Student: The target is the N-terminal Ras-GEF domain of human Rap guanine nucleotide exchange factor 2: KGHIVIKGTSERLTMHLVEEHSVVDPTFIEDFLLTYRTFLSSPMEVGKKLLEWFNDPSLRDKVTRVVLLWVNNHFNDFEGDPAMTRFLEEFENNLEREKMGGHLRLLNIACAAK

The starting antibody Fv is: VH: QVQLVQSGAEVKKPGASVKVSCKASGYTFTDNYIHWVRQAPGQGLEWMGRILPYDGYTKYAPRLQDRVTMTRDTSTSTVYMELSSLRSEDTAVYYCARQKNFFEIDYWGQGTTVTVSS VL: DVVMTQSPLSLPVTLGQPASISCKSSQSSENPLLRYLIHWFQQRPGQSPRRLIYKGTNRASGVPDRFSGSGSGTDFTLKISRVEAEDVGVYYCMQGTMRPNTFGQGTRLEIK

Predicted starting complex, target first:
């Protein structure tokens, strides 16, 4: 993996998902989603951070992109895991609250296509 | 084999409450939403709400949200639907149903007839 | 809420003849995946509903191949190629795209 930021604490790597200066590693989000299980015990550890970060307007769009990529490209992380089912419900509620209907539609379509 | 077995028929007076149970078996109870859907005599299906047994999260139909409560008991793999302030129009067969995947209902309970009469 | 409108509401059919049930969604026709998000249920007299067709075209386990689902845009159809006595009952479509999930009002199929 060609990450500039490839060796760090699990906390550091997870925080990198939303850092503004991640432009030097444009593939980081996808690589993180492929590999996070090697240093985090469950998808819900990522889910909790994404829900928290959604409340910060400056991070909201990036967080939403991460969730859409996760569902589109790594749906197996959600199948058979009720914590992640609940995560998606809460994220959808957040999108509704923030009037992000376009993103909500994309998320629903991505989930239904699986 | 997935099964949803519901409690027996109930006769109630207006103003009372009813609590219907739905015992799930044949799968991991906490993994899937359970929906409640009712059917008045000669009428179609009306979605009432859903519960995720994992953490008890619920979502109710807006028309019913002031009167409906859904709960679960993970030790008995059972969900409950309670409808309060009963009216004659609440007379219906009440079904629980399992959501297999997002937005996909696959198994239904046998139904519980609730009759509300003065 | 998304409104699902079925037609006809009553469908008398002669044994062995085809039957067709229409379901229309109030959602925008611009959703290219909508046809995969429509589900059909069969409720025989005195029984609970059972899954018949899921995600637009997939037959549930144990459903005979005389049942098929199709559709485009906001219009969806359940077809029975040759109606049998056991097909008597009420058929419901359901949309799975938006909360709350909503059902059509039902089509009662009867043998005339």
């Amino acid at each position: 993996k060609g990450h500039i930021v490839i060796k760090g604490t699990s906390e550091r790597l997870t925080m990198h998902l939303v850092e503004e200066h991640s432009v030097v590693d444009p593939t980081f989000i996808e690589d993180f989603l492929l590999t996070y299980r090697t240093f985090l015990s469950s998808p819900m550890e990522v889910g909790k951070k994404l829900l928290e970060w959604f409340n910060d307007p400056s991070l909201r769009d990036k967080v939403t992109r991460v969730v859409l990529l996760w569902v589109n490209n790594h749906f197996n992380d959600f199948e058979g895991d009720p914590a992640m089912t609940r995560f998606l419900e809460e994220f959808e509620n957040n999108l509704e609250r923030e009037k992000m209907g376009g993103h909500l539609r994309l998320l629903n379509i991505a989930c239904a296509a699986k | 084999q997935v099964q949803l077995v519901q409690s027996g028929a109930e006769v109630k007076k207006p103003g009372a409450s009813v609590k219907v149970s739905c015992k799930a078996s044949g799968y991991t109870f906490t993994d899937n939403y359970i929906h409640w859907v009712r059917q008045a005599p000669g009428q179609g299906l009306e979605w009432m709400g859903r519960i995720l047994p994992y953490d008890g999260y619920t979502k109710y139909a807006p028309r019913l949200q002031d009167r409906v409560t859904m709960t679960r008991d993970t030790s008995t793999s059972t969900v409950y639907m309670e409808l309060s302030s009963l009216r004659s129009e609440d007379t219906a067969v009440y079904y629980c149903a399992r959501q297999k995947n997002f937005f996909e209902i696959d198994y239904w309970g046998q139904g519980t007839t609730v009759t509300v009469s003065s | 809420d998304v409104v699902m409108t079925q037609s006809p509401l009553s469908l008398p059919v002669t044994l062995g003849q085809p039957a067709s049930i229409s379901c229309k969604s109030s959602q925008s026709s611009e959703n290219p995946l909508l046809r995969y998000l429509i589900h059909w249920f069969q409720q025989r007299p005195g029984q609970s509903p059972r899954r018949l067709i899921y995600k637009g075209t997939n037959r549930a386990s144990g459903v005979p191949d005389r049942f098929s689902g199709s559709g485009s845009g906001t219009d969806f159809t359940l077809k029975i190629s040759r109606v049998e006595a056991e097909d008597v009952g009420v058929y419901y479509c359901m949309q799975g795209t938006m909360r709350p999930n909503t059902f059509g009002q039902g089509t009662r199929l009867e043998i005339k």

Tutor: All structures here, and all verdicts on binding, are computed rather than measured.

Student: I number each chain sequentially, marking heavy-chain residues HC, light-chain residues LC and the target's with no prefix. Would HC Y57->N, in CDR-H2, outcompete the start, our incumbent, which has no reliable pose to show contacts?

Tutor: Plausibly not; they look equally poor. The mutant has no dependable placement either, so the start stays.

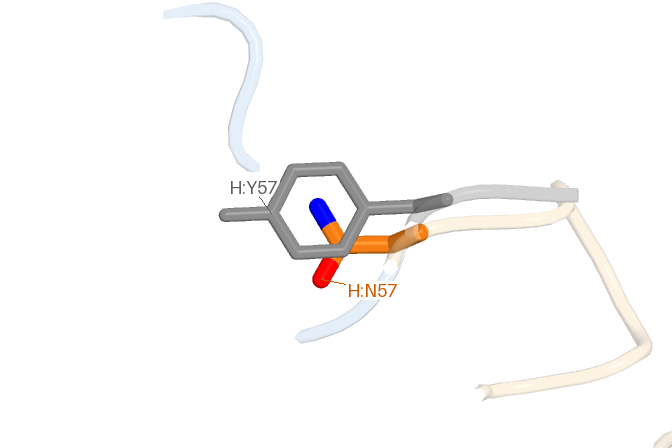
HC Y57->N, old binder overlaid on the new pose, with the old side chain gray, the new one orange and no target residue (otherwise blue) near enough to draw. The close-ups each come from a single predicted structure, whose polar contacts are dashed; the text goes by what most predictions agree on, which may be fewer bonds.

Student: What is the expected outcome of HC Y33->I, in CDR-H1?

Tutor: Likely just as poor as the incumbent, and still without a trustworthy pose.

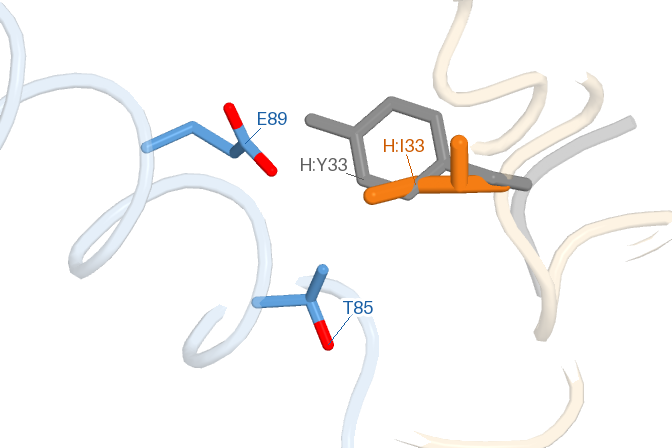
HC Y33->I with target T85 and E89.

Student: Is binding lower or higher after HC D31->F, in the same loop?

Tutor: Neither; it is predicted to be essentially the same. Trading a charge for a ring leaves the pose unsettled.

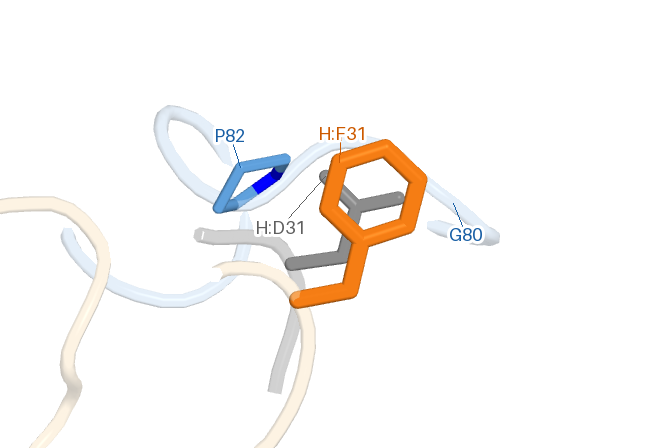
HC D31->F with target G80 and P82.

Student: True or false: with LC R99->H, in CDR-L3, the antibody binds less well than the incumbent.

Tutor: False; the two are predicted to fare equally poorly, with no reliable contacts to interpret.

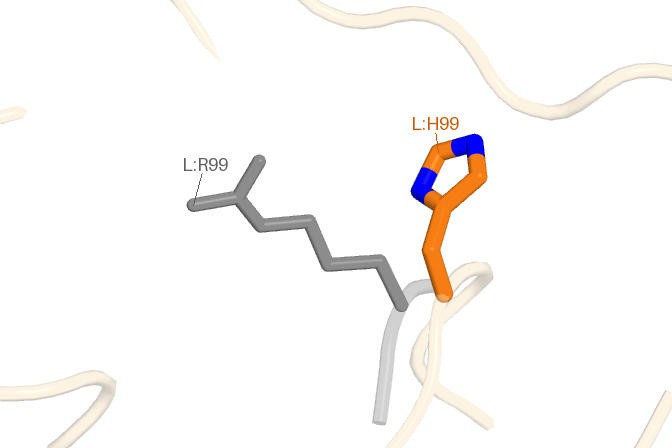
LC R99->H, old binder overlaid on the new pose, with no target residue near enough to draw.

Student: What is the net effect of HC F103->H, in CDR-H3?

Tutor: A large predicted gain, making this the incumbent. There is now a credible pose, with HC H103 against N108, C111 and A112. Histidine is smaller than phenylalanine and can hydrogen-bond, which may help this version of the antibody settle beside polar N108, though there is no earlier pose to compare.

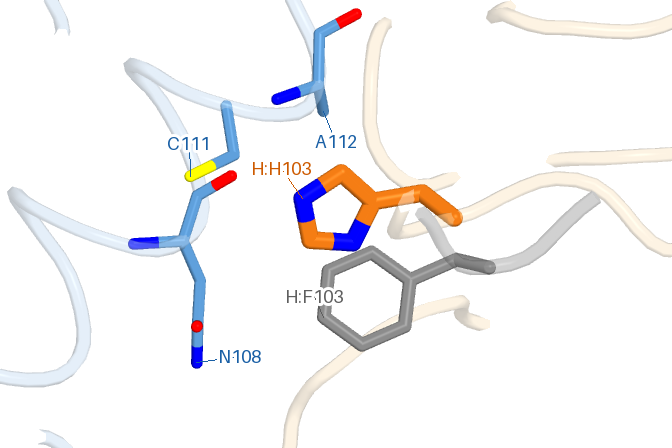
HC F103->H with target N108, C111 and A112.

Student: LC Y36, in CDR-L1, rests on A112 and A113. Does LC Y36->L strengthen the hold?

Tutor: Yes, modelled binding strengthens, and the edit is kept. Leucine meets the same alanines, so their small methyl groups may simply fit an aliphatic partner better than a broad ring.

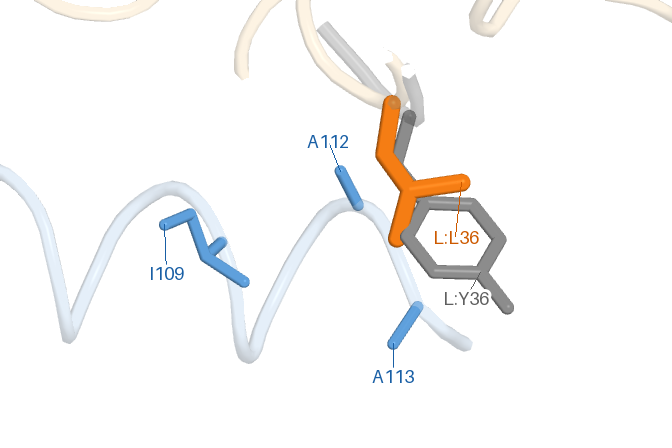
LC Y36->L with target I109, A112 and A113.

Student: LC L37 lies against N108, I109 and A112, and LC M98 against L104. Would LC L37->Y with LC M98->V outcompete the incumbent?

Tutor: No, plausibly it would lose badly, and the pose becomes unreliable. Tyrosine may crowd the helix, or valine may fall short of L104; the pair cannot tell us which.

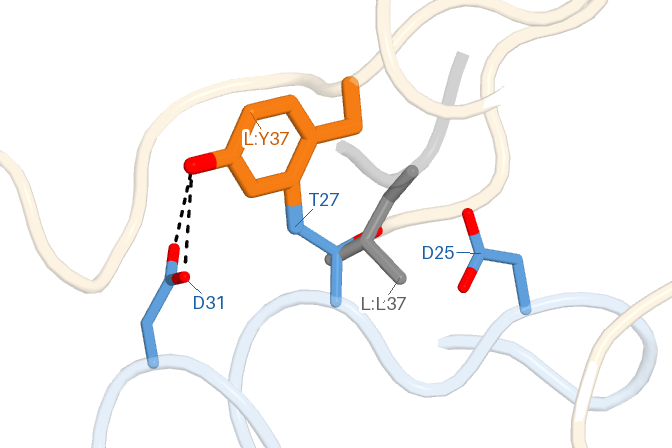
LC L37->Y, old binder overlaid on the new pose, with target D25, T27 and D31.

Student: HC Y54, in CDR-H2, covers P82 and A83. What should I expect from HC Y54->L?

Tutor: Likely impaired binding. Leucine reaches both residues, but a flat ring probably suits proline better. Elsewhere, HC Y33 loses its hydrogen bond to E89, while HC Y57 gains one to E90.

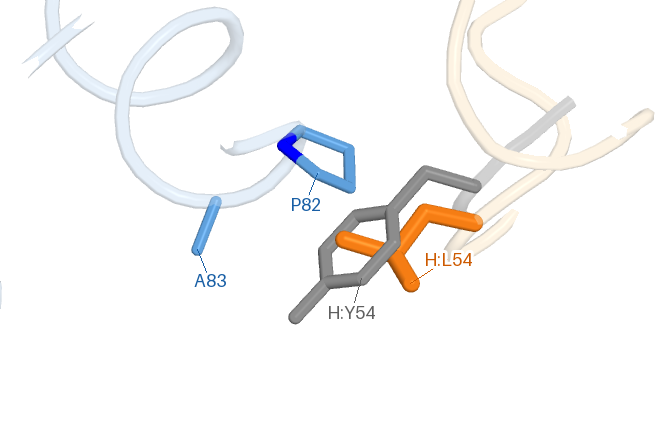
HC Y54->L with target P82 and A83.

Student: HC D31 touches P82, and HC F102 nestles among F75, F78, T85, L88 and C111. Is binding lower or higher after HC D31->F with HC F102->L?

Tutor: Lower, by prediction. HC F31 adds G80, but HC L102 retains only L88 and C111. Poorer filling of that largely hydrophobic patch may be the cost, though either edit could contribute.

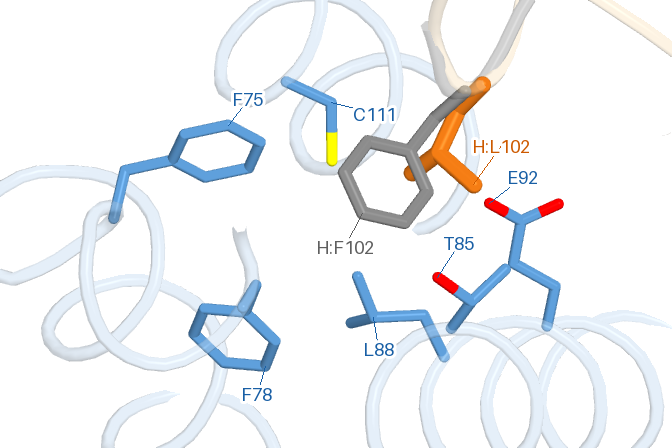
HC F102->L with target F75, F78, T85, L88, E92 and C111.

Student: From those same residues, true or false: HC D31->K with HC F102->Q binds less well than the incumbent.

Tutor: False; it is predicted to bind slightly better, and both edits carry forward. HC K31 touches G80 and P82. HC Q102 keeps F75, L88 and C111 and hydrogen-bonds to T85, while HC Y57 gains a bond to E89. These polar contacts may offset the lost ring, but neither edit earns separate credit.

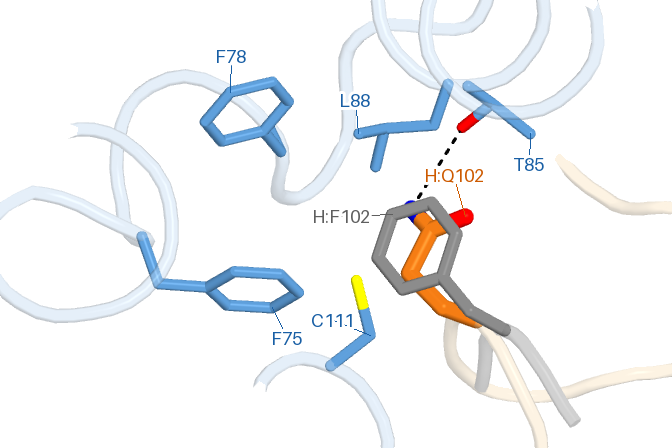
HC F102->Q with target F75, F78, T85, L88 and C111.

Student: With HC K31 on G80 and P82, what is the net effect of HC K31->T?

Tutor: No net effect is predicted, so lysine stays. Threonine keeps only P82, and some light-chain contacts shift. Reaching G80 seems to matter little.

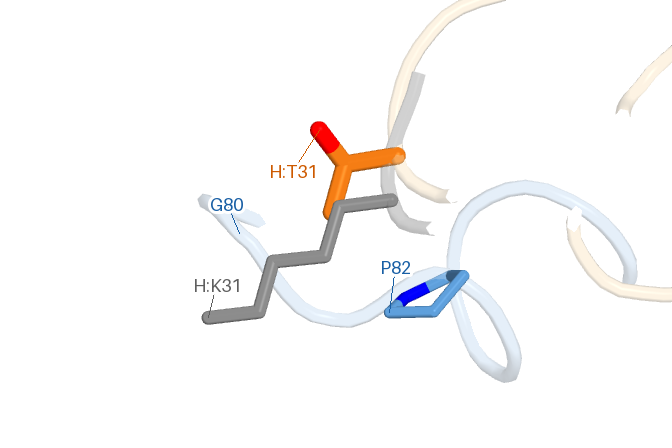
HC K31->T with target G80 and P82.

Student: LC L33 only grazes I109. Does LC L33->Y, together with HC K31->N beside G80 and P82, strengthen the hold?

Tutor: Yes, slightly, in the model, and this becomes the incumbent. HC N31 keeps P82, LC Y33 settles against I109, and LC L34 picks up R105. Fuller coverage of that helix might help, but the two edits' effects are not separated.

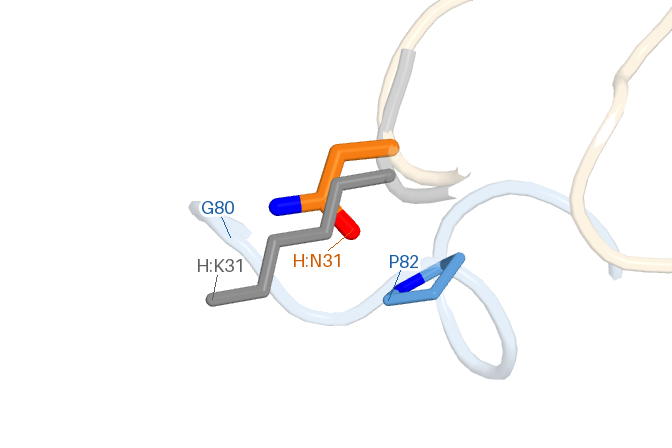
HC K31->N with target G80 and P82.

Student: HC N31 contacts P82, and LC S29 contacts R105. Would HC N31->S with LC S29->L outcompete the incumbent?

Tutor: No, plausibly it would lose by a wide margin. HC S31 merely brushes G80, P82 and T85, and LC L29 finds no lasting contact. LC Y33 also loses I109 and LC L34 loses R105, suggesting that CDR-L1 is displaced.

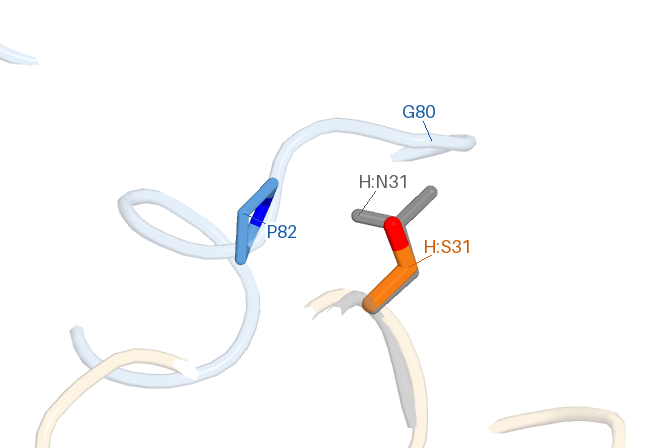
HC N31->S with target G80 and P82.

Student: In CDR-L3, LC G96 skims N108, while LC M98 lies on L104 and R105. What is expected of LC G96->L with LC M98->W?

Tutor: Likely severely impaired binding. LC L96 makes no stable contact, and LC W98 keeps only R105. Heavy-chain contacts with P82, R86 and E89 also drop away, so the added bulk may shift the whole antibody.

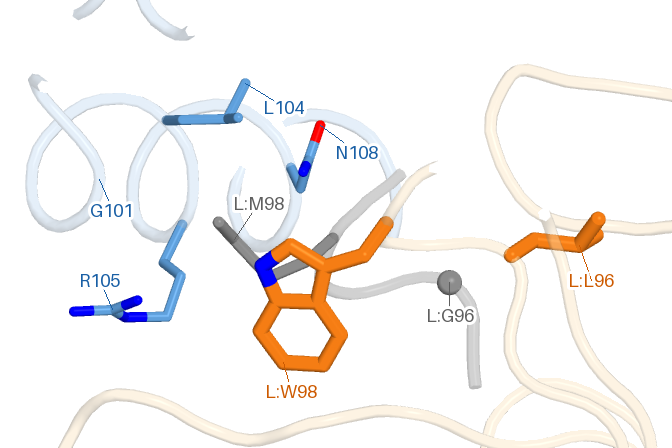
LC G96->L and LC M98->W with target G101, L104, R105 and N108.

Student: HC N31 sits on P82, and LC Q27 scarcely reaches R105. Is binding lower or higher after HC N31->L with LC Q27->W?

Tutor: Predicted binding is lower. HC L31 meets G80 and P82, and LC W27 rests on R105, but HC D55 loses its packing against R86 and HC Y57 its bond to E89. New contacts at the edges may come at the expense of more useful ones.

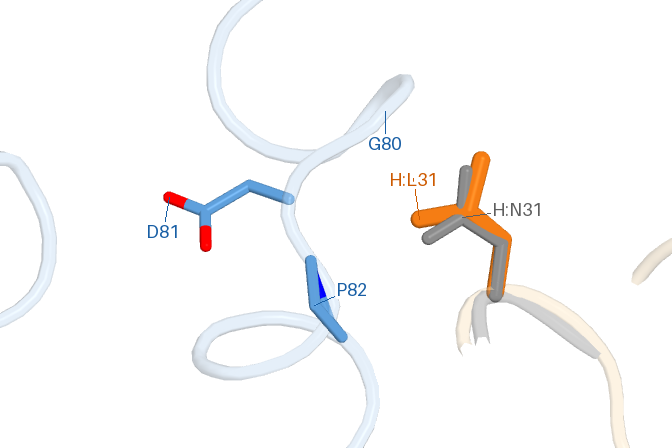
HC N31->L, old binder overlaid on the new pose, with target G80, D81 and P82.

Student: HC Y33 touches T85 and E89, hydrogen-bonding to the latter. True or false: with HC Y33->L, the antibody no longer binds as well.

Tutor: False; computed binding is slightly better, and the edit is kept. Leucine still touches E89, without the bond. The salt bridge to E96 passes from LC R99 to HC K59, and LC M98 gains G101. A smaller side chain may let its neighbours settle, although isoleucine here does not rescue the start.

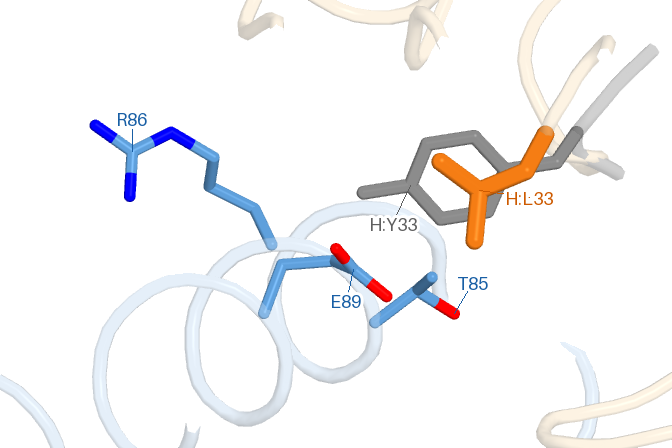
HC Y33->L with target T85, R86 and E89.

Student: HC H103 now touches and hydrogen-bonds to N108. What is the net effect of HC H103->F?

Tutor: No net effect is expected, so histidine stays. Phenylalanine contacts E92 and N108, and HC R50 gains a salt bridge to E92, while HC Y57 loses its bond to N93. Histidine's large advantage in the starting design apparently depends on the surrounding sequence; the contacts do not clearly explain why.

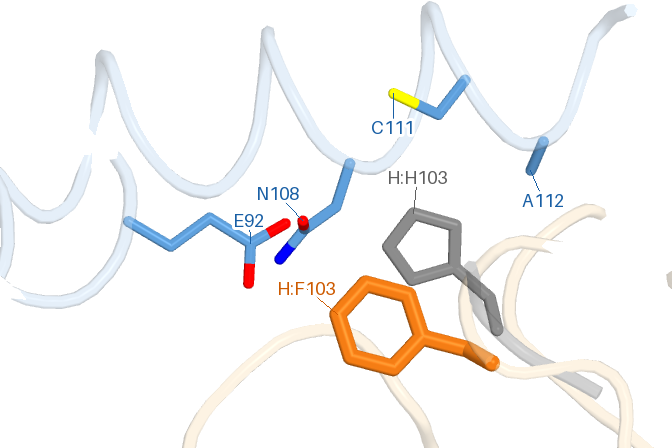
HC H103->F with target E92, N108, C111 and A112.

Student: HC Q102 now rests on L88 and C111, and LC G96 grazes N108. Does HC Q102->F with LC G96->A strengthen the hold?

Tutor: No, predicted binding stays roughly where it is, and neither edit is kept. The ring adds F75, F78 and T85, and alanine still only grazes N108. LC S29 and LC T97 lose R105, so gains and losses may cancel.

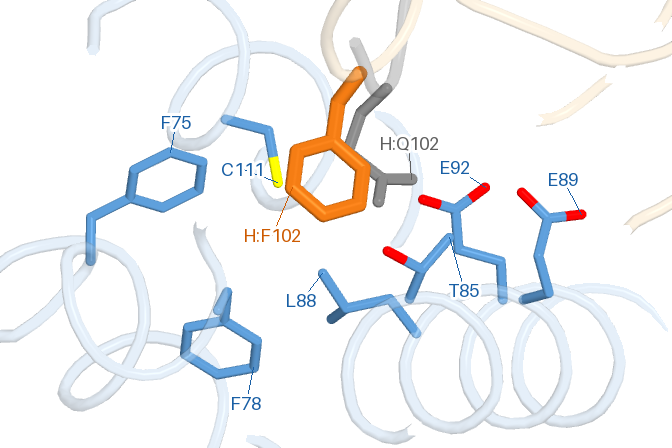
HC Q102->F with target F75, F78, T85, L88, E89, E92 and C111.

Student: LC Y33 lies against I109. Would LC Y33->L outcompete the incumbent?

Tutor: Plausibly not; they look evenly matched, and tyrosine stays. Leucine also covers I109, so the ring seems dispensable, even though some light-chain contacts with R105 and A112 slip.

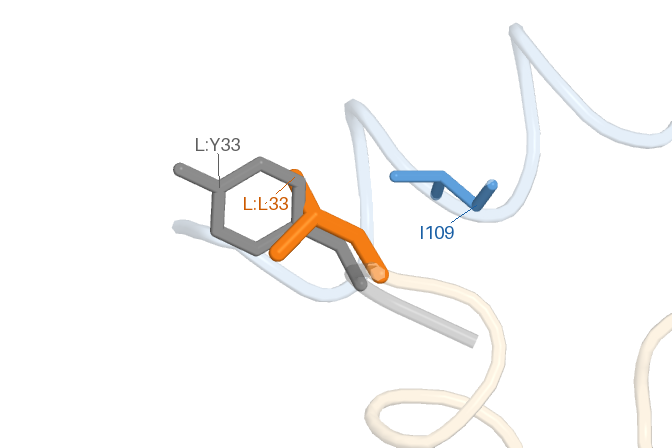
LC Y33->L with target I109.

Student: Which design ranks best overall?

Tutor: The incumbent, predicted to bind far better than the start: VH: QVQLVQSGAEVKKPGASVKVSCKASGYTFTNNLIHWVRQAPGQGLEWMGRILPYDGYTKYAPRLQDRVTMTRDTSTSTVYMELSSLRSEDTAVYYCARQKNQHEIDYWGQGTTVTVSS VL: DVVMTQSPLSLPVTLGQPASISCKSSQSSENPYLRLLIHWFQQRPGQSPRRLIYKGTNRASGVPDRFSGSGSGTDFTLKISRVEAEDVGVYYCMQGTMRPNTFGQGTRLEIK

It differs from the start by HC D31->N, HC Y33->L, HC F102->Q, HC F103->H, LC L33->Y and LC Y36->L.

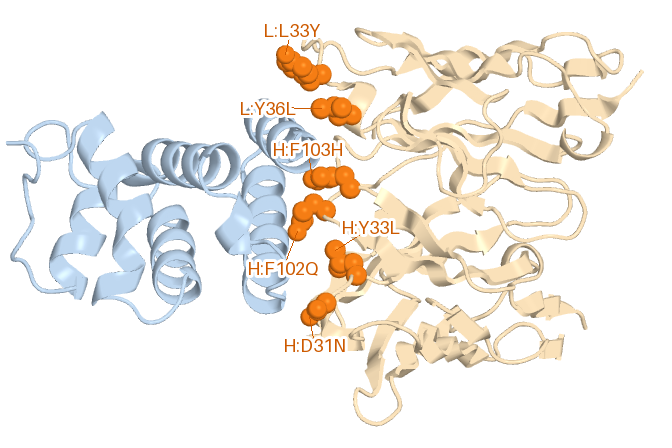
The final complex, target pale blue and binder pale orange, with side chains that differ from the start as orange spheres.

Student: What does this target want from a binder?

Tutor: The predictions favor matching two helical stretches. Along P82 to E96, they favor a ring at HC Y54 over P82 and A83, with HC Y57 alongside, and complementary charges: HC D55 for R86, and HC R50, HC K59 and LC R99 for the acidic E89, E92 and E96. Leucine slightly beats tyrosine at HC 33.

Along G101 to A113, they favor aliphatic side chains at LC L34, LC L36, LC L37 and LC M98, with hydrogen bonds to N108 from HC H103 and the LC T97 backbone. Histidine is the safer choice at HC 103, though phenylalanine matches it in the best design. Glutamine or phenylalanine appears workable at HC 102, and tyrosine or leucine at LC 33.

They disfavor replacing the HC Y54 ring with leucine. They also suggest avoiding added bulk at LC 27, 29, 37, 96 and 98, although that warning rests on paired edits.